A binder for this site on the 3-hydroxyacyl-[acyl-carrier-protein] dehydratase FabZ, from Oleidesulfovibrio alaskensis, faces two kinds of chemistry side by side. The exposed edge of a β-strand offers polar backbone groups, while the neighboring helices and loops present aromatic and aliphatic side chains. All structures and binding effects described here are computed, not measured in a laboratory.

Target sequence: MNDKAKSILDIRQILGLLPHRYPFLLVDRVLDYTPGECITAVKNVTMNEPFFQGHFPDVPVMPGVLIMEALAQAGGILVVKSTDTSVEGKLFLFTGMERVRFRKPVYPGDRLELHCRLLRHKLKLWKMEGKAYVDGQLAAEAEMTAAVMNREDM

Starting design, an 88-residue minibinder: GETFSIWFDRVTPTEIIVSVQFDDDDGGDGPPPSVTVTARLDGDIITARLVDSDGRETIYRARISPPMFKLQVLLLADAWVEDRRRRQ

This is the structural model for those sequences.
Amino acid sequence: MNDKAKSILDIRQILGLLPHRYPFLLVDRVLDYTPGECITAVKNVTMNEPFFQGHFPDVPVMPGVLIMEALAQAGGILVVKSTDTSVEGKLFLFTGMERVRFRKPVYPGDRLELHCRLLRHKLKLWKMEGKAYVDGQLAAEAEMTAAVMNREDM
Amino acid sequence: GETFSIWFDRVTPTEIIVSVQFDDDDGGDGPPPSVTVTARLDGDIITARLVDSDGRETIYRARISPPMFKLQVLLLADAWVEDRRRRQ
């Protein structure tokens, strides 16, 4: 059912929300989000990704640290959509991730579903839970921390 | 268990410092394995120094397309993580 209450963001809208560009933009589409609460996004994993170069000669596997980066980018969209900070000299910097766990490998042909949920927002700090799924099975997870900083304070 | 932490000490267009450490595993011997990747981009040349908790140092140097800088640094960090996981 096409739910009119859901928000869908395409790649052109994502390019307006994140500074990341080829070859480091790892979110293709946002399926749904609720400001201040959660987001579901998608990365289609294909054989032509630059990170399969030499990784690994016999078996292409998406690097787990890049799954974490994709989760961080989805979380960044949630932060931007949860505040009015997308434009005015501010940066969202993911400072770290904790309790990172890789549960199953991700291969070319997989549709990586990226789920981020806001755990806490206090002042400049945003803490989120990130979970990545393939075919409904959990592939990777972490807790992520981001800070909002003014560009001039850098 | 096999969880770990990642933190970024610096991220600029030409310099990245990122560290990875496996979480403590219920009284394993010694400190948990870790690595710090210190990378610079000079024009189109990346130089990255990986120093792990065993004191081993590895230097990675290559010509890259500048937009690949952060991706390449994360690939180096991931490769270290995967190598450590396979030793277990």

At the start, binder Phe4, Ile6 and Phe8, in the first strand, form backbone hydrogen bonds with target Val100, Met97 and Thr95. The binder's helix lays Met68, Leu71, Leu74 and Leu75 across the nonpolar surface, and its Asp78 hydrogen-bonds to target His55 and the backbone of target Gly64 and Val65. Mutations are always in the binder, and each variant is built on, and compared with, the best design so far.

Asp25 to Glu with Leu71 to Met is computed to be favorable, and both mutations are carried forward. Loop position 25 has no lasting target contact in either form. In the helix, Met71 meets the same target residues as the leucine, Phe24, Pro50, Phe51 and Leu66, while binder Leu75 gains contact with target Leu66. Flexible methionine may fit this patch better, though its effect is not isolated.

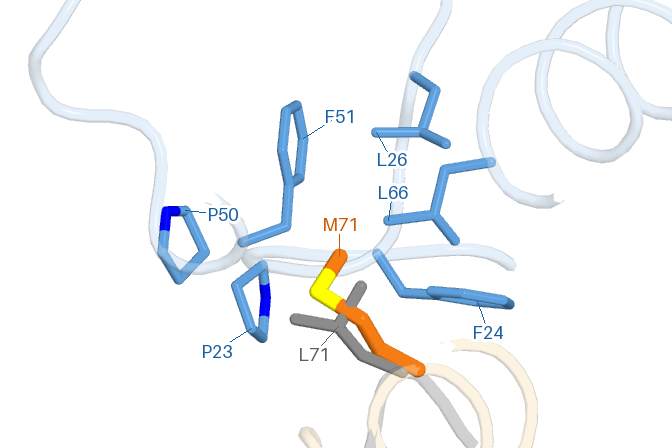
Leu71 to Met, with the old side chain gray, the new one orange, and target residues including Phe24, Pro50, Phe51 and Leu66 blue. Each close-up shows one of several predicted models, with close polar atoms joined by dashes; the text follows the consensus of the predictions, so the two can differ.

With Phe4 to Val and Ile6 to Met, predicted affinity falls. Both strand positions keep their backbone hydrogen bonds, but Val4 no longer reaches target Phe102, and position 6 trades target Val100 for Val65. Valine may be too short here, although either mutation could be responsible.

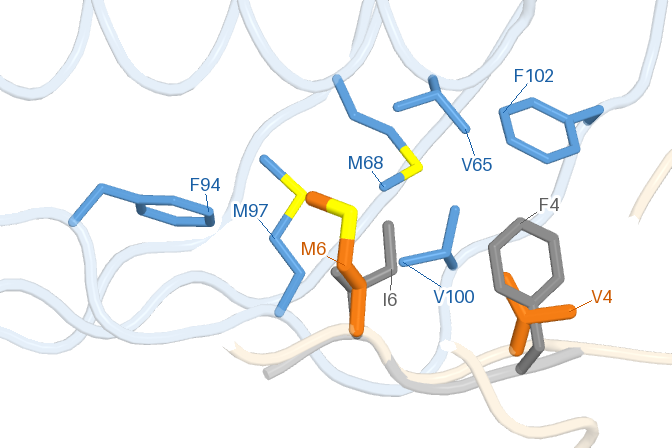
Phe4 to Val and Ile6 to Met, near target Val65, Met97, Val100 and Phe102.

Leu75 to Met with Arg86 to Lys leaves predicted affinity about level, and neither is kept. Met75 stays against target Phe51 but gives up Pro63 and Leu66. Near the helix end, Lys86 loses the arginine's faint contact with target Phe56. The contacts do not explain why these losses are tolerated.

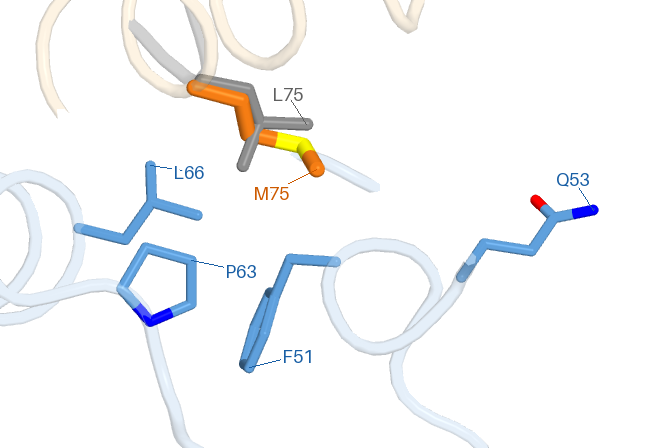
Leu75 to Met, beside target Phe51, Pro63 and Leu66.

Phe4 to Met, Glu82 to Ser and Arg86 to Gly are together computed to be neutral and are set aside. Met4 preserves the strand pairing and reaches target Val100 and Phe102, suggesting that an aromatic ring is unnecessary. Helix positions 82 and 86 give up only marginal contacts, and binder Leu75 loses target Leu66.

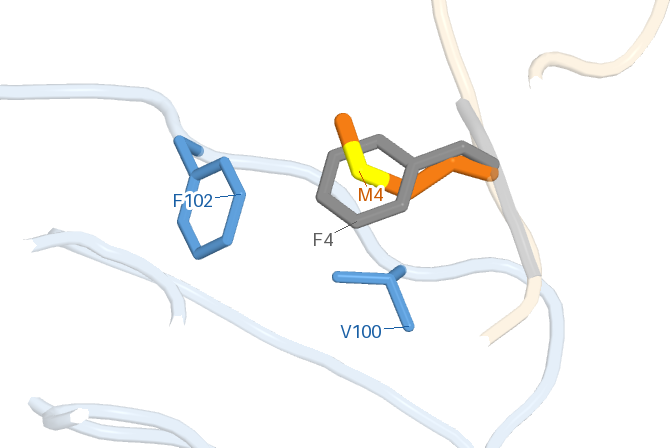
Phe4 to Met, with target Val100 and Phe102.

Combining Ser5 to Asn with Leu74 to Glu makes little difference to predicted affinity, so the pair is not adopted. In the strand, Asn5 contacts target Glu98 and hydrogen-bonds to the backbone of target Arg99; binder Phe8 gains target Thr95, while binder Ile6 loses target Val100. Glu74 retains the leucine's contacts with target Phe24, Val65, Leu66 and Glu69, but brings its negative charge close to that of Glu69. The strand's gains may offset some repulsion.

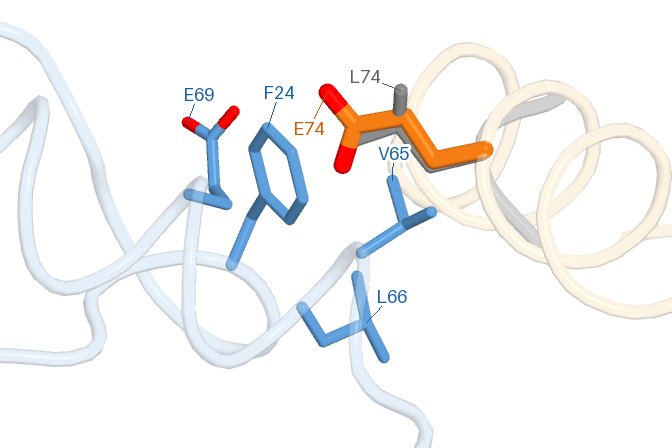
Leu74 to Glu, among target Phe24, Val65, Leu66 and Glu69.

With Phe4 to Leu, Phe8 to Trp and Pro67 to Ala, predicted affinity rises, and all three join the best design so far. Leu4 keeps the phenylalanine's contacts. Trp8 retains the backbone bond to target Thr95 and now also lies against target Gly96 and Met97. Ala67, like the proline, only grazes the target loop around Pro23. A broad indole covering the surface beside a glycine is a plausible source of the gain, but the mutations are not tested separately.

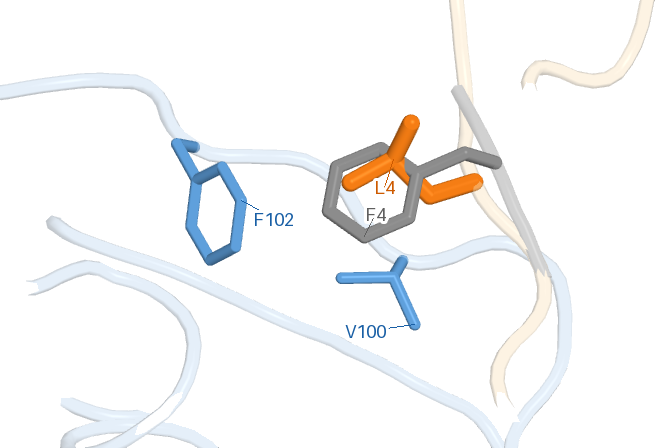
Phe4 to Leu, with target Val100 and Phe102.

Leu74 to Val with Leu75 to Ser is computed to be strongly unfavorable. Val74 no longer reaches target Glu69, and Ser75 leaves target Phe51 and Pro63, merely brushing Leu66. Binder Trp8 also loses target Gly96. The smaller side chains probably leave this surface poorly covered, and both are weaker helix formers than leucine.

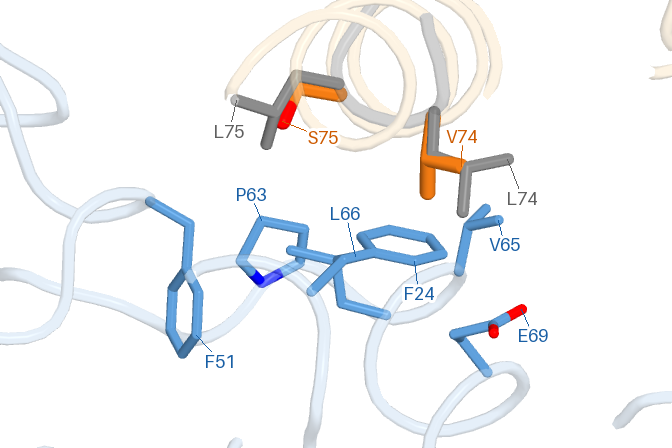
Leu74 to Val and Leu75 to Ser, facing target Phe24, Phe51, Pro63, Leu66 and Glu69.

After Thr3 to Ser and Asp78 to Gln, predicted affinity is essentially unchanged, and neither is retained. Just before the strand, Ser3 keeps target Arg99 and Arg101 but loses Val100. Gln78, like aspartate, rests on target Pro63 and Val65 and hydrogen-bonds to the backbone of Gly64 and Val65, so a charge seems unnecessary here. Binder Leu74 loses target Val65.

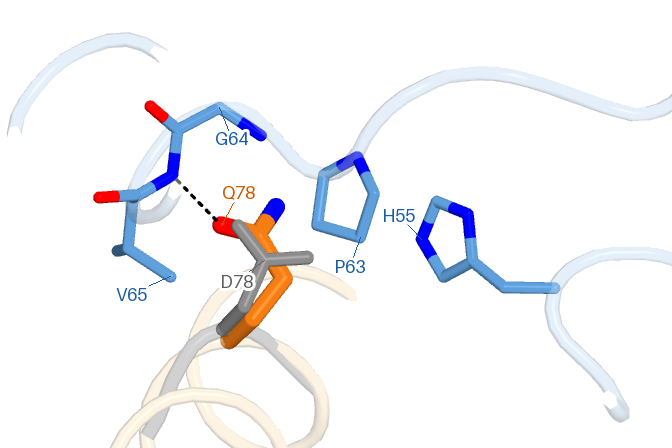
Asp78 to Gln, beside target His55, Pro63, Gly64 and Val65.

Ala67 to Val with Leu74 to Val lowers predicted affinity. Val67 settles against target Pro23, but Val74 again falls short of target Glu69. Binder Trp8 and Met71 lose target Gly96 and Pro50, respectively. Since glutamate is tolerated at position 74, valine's short, β-branched shape may matter more than polarity, though Val67 could share the blame.

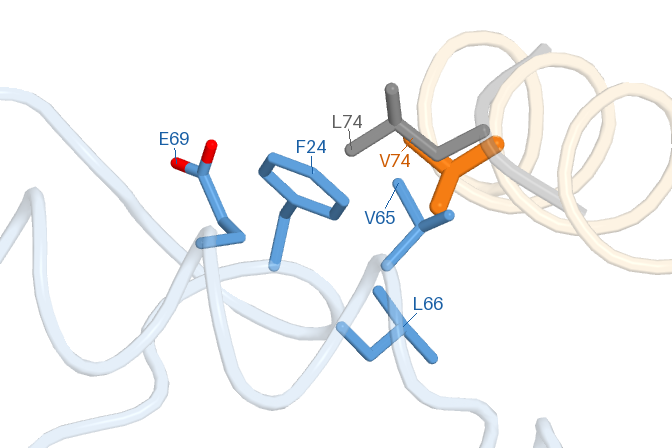
Leu74 to Val, among target Phe24, Val65, Leu66 and Glu69.

Trp7 to Arg with Asp78 to Gln is computed to be neutral and is not carried forward. Either side chain at strand position 7 only skims target Thr95 and Gly96. Gln78 maintains the hydrogen bonds to the target backbone. Binder Glu82 gains packing and a hydrogen bond with target His55, while binder Leu74 loses target Val65.

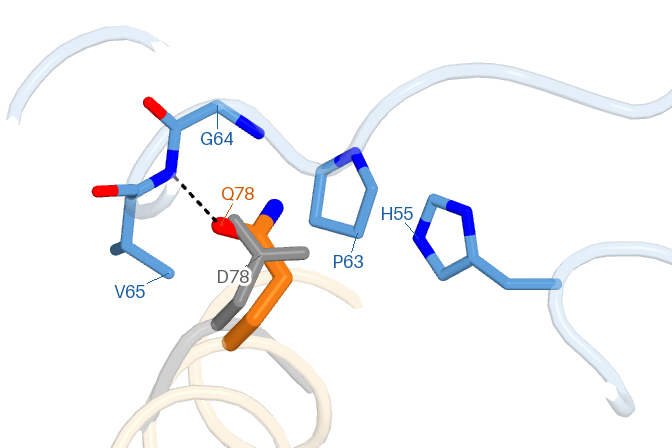
Asp78 to Gln, with target His55 and the Pro63 to Val65 segment.

When Thr3 to Ser, Trp7 to Arg and Asp78 to Gln come together, predicted affinity holds steady, and the best design so far stands. The earlier changes recur: binder Ser3 loses target Val100, binder Leu74 loses target Val65, and binder Glu82 engages target His55. Combining them reveals no hidden benefit.

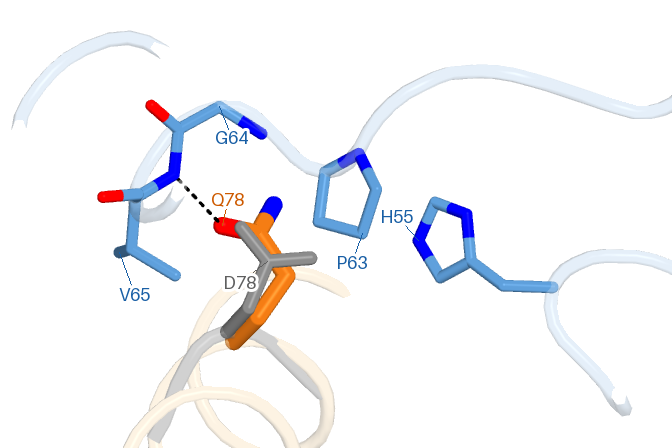
Asp78 to Gln, near target Pro63, Gly64 and Val65.

With Gly1 to Leu, Ala67 to Trp and Met68 to Leu, predicted affinity falls sharply. At the binder's N-terminus, Leu1 exchanges a backbone hydrogen bond to target Arg101 for packing against Arg101 and Arg103. In the helix, Trp67 contacts target Pro23, but Leu68 loses target Pro50 and Met71 loses target Leu66. The bulky tryptophan might shift the helix, but the lost hydrogen bond or the shorter residue at 68 could also matter.

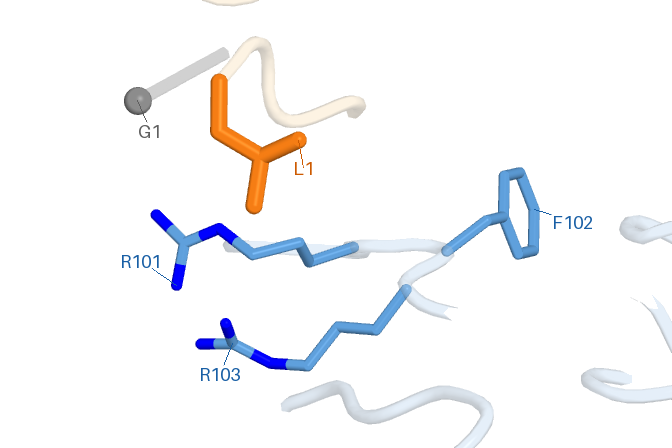
Gly1 to Leu, beside target Arg101, Phe102 and Arg103.

Trp7 to Arg, Asp78 to Gln and Arg84 to Trp produce no clear change in predicted affinity and are left out. Helix position 84 makes no persistent target contact as either residue. The other contacts match those of the variant with only Arg7 and Gln78, so the added ring appears to contribute nothing to the interface.

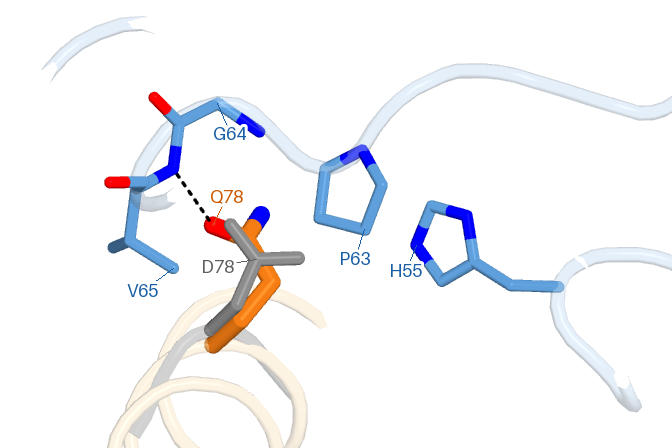
Asp78 to Gln, shown with target His55, Pro63, Gly64 and Val65.

Pro13 to Ala with Asp78 to Gln is computed to be neutral, and neither is adopted. Loop position 13 does not engage the target before or after. Gln78 keeps the aspartate's contacts, and binder Leu74 again loses target Val65. Binder Glu82 bonds to target His55 here too, so that contact does not require Arg7 in the binder.

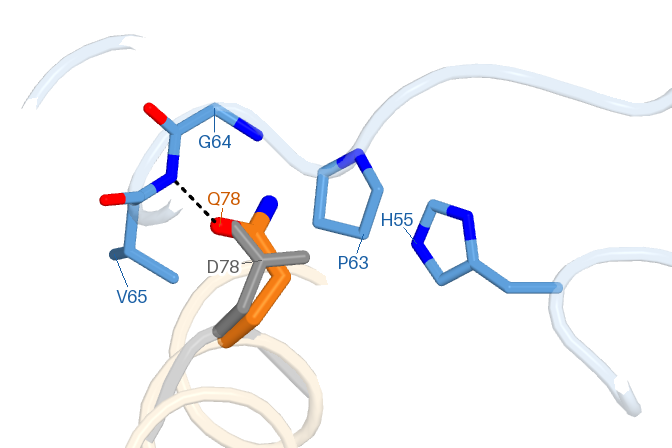
Asp78 to Gln, next to target His55, Gly64 and Val65.

The variant with Leu4 to Phe, Met71 to Pro and Asp78 to Glu is computed to be unfavorable. Phe4 matches the leucine's contacts, and Glu78 keeps its backbone partners while adding target Phe102. Pro71, however, retains only target Phe24, losing Pro50, Phe51 and Leu66. Packing along the binder strand also shifts from Ile6 and Trp8 toward Ser5 and Trp7. Proline is the likeliest cause, since it has little reach and lacks the amide hydrogen used in helical bonding.

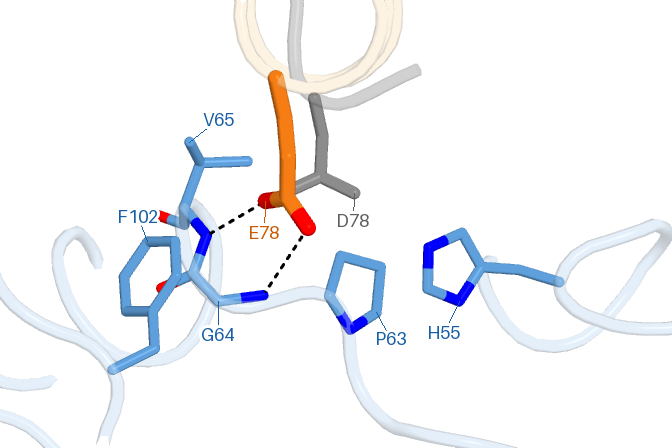
Asp78 to Glu, near target Pro63, Gly64, Val65 and Phe102.

Leu4 to Met, Val11 to Thr and Lys70 to Arg leave predicted affinity much as it is and are not kept. Met4 reproduces the leucine's contacts, and Arg70 leans on target Phe24 as the lysine does. In the strand, the more polar Thr11 lets go of target Leu93 without an evident net cost.

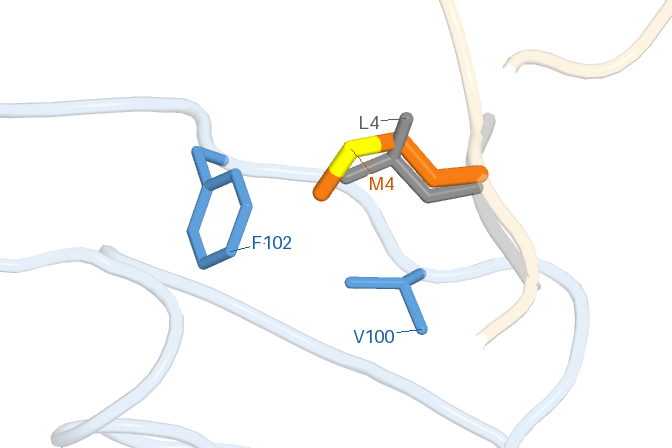
Leu4 to Met, with target Val100 and Phe102.

With Thr3 to Ile, Ile6 to Val and Asp78 to Val, predicted affinity falls steeply. Val78 touches target His55 and Val65, but its side chain cannot hydrogen-bond to the backbone of Gly64 and Val65. Ile3 moves from target Arg99, Val100 and Arg101 to Phe102, and Val6 keeps only its backbone bond to target Met97. Binder Leu4 loses its packing and its bond to target Arg99. Both helix and strand are disturbed, so no single mutation can be blamed.

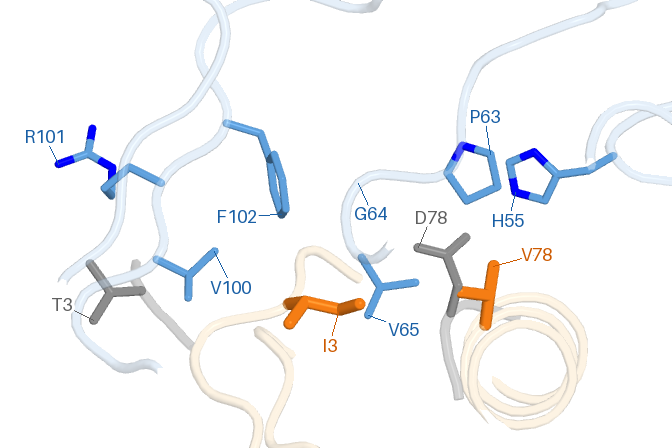
Asp78 to Val and Thr3 to Ile, with target His55, Gly64, Val65, Arg101 and Phe102.

The best design overall carries Phe4 to Leu, Phe8 to Trp, Asp25 to Glu, Pro67 to Ala and Leu71 to Met. Its predicted affinity exceeds that of the starting design, and its interface is modelled with confidence.

Final sequence: GETLSIWWDRVTPTEIIVSVQFDDEDGGDGPPPSVTVTARLDGDIITARLVDSDGRETIYRARISPAMFKMQVLLLADAWVEDRRRRQ

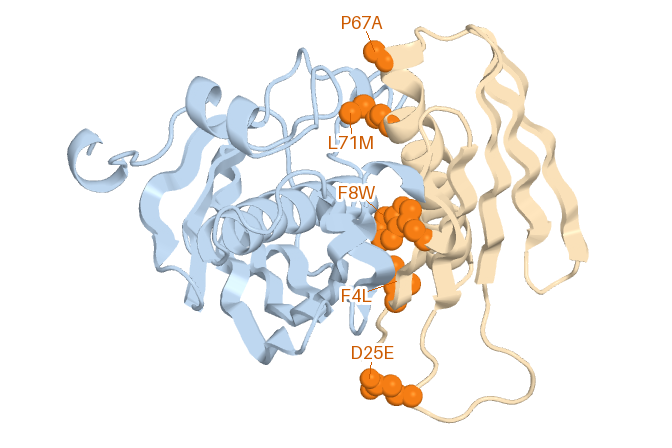
The final complex, with the target pale blue, the binder pale orange and side chains that differ from the start as orange spheres.

The predictions favor a binder whose strand pairs with the target's edge from Thr95 to Val100 through binder positions 4, 6 and 8. Position 4 suits a nonpolar side chain long enough to reach target Phe102, such as leucine, methionine or phenylalanine. The best design has isoleucine at 6 and tryptophan at 8, the latter covering target Gly96 and Met97.

On the binder helix, they favor methionine at 68 and 71, side chains with leucine's reach at 74 and 75, and a hydrogen-bonding group at 78, aspartate or glutamine, for the backbone of target Gly64 and Val65. The mutations tried at binder positions 7, 13, 82, 84 and 86 appear to matter little. Because mutations come in groups, what to avoid is an inference: chiefly valine at 4, 6, 74 or 78, serine at 75 and proline at 71, with caution also over leucine at 1 or 68, isoleucine at 3, methionine at 6, and valine or tryptophan at 67.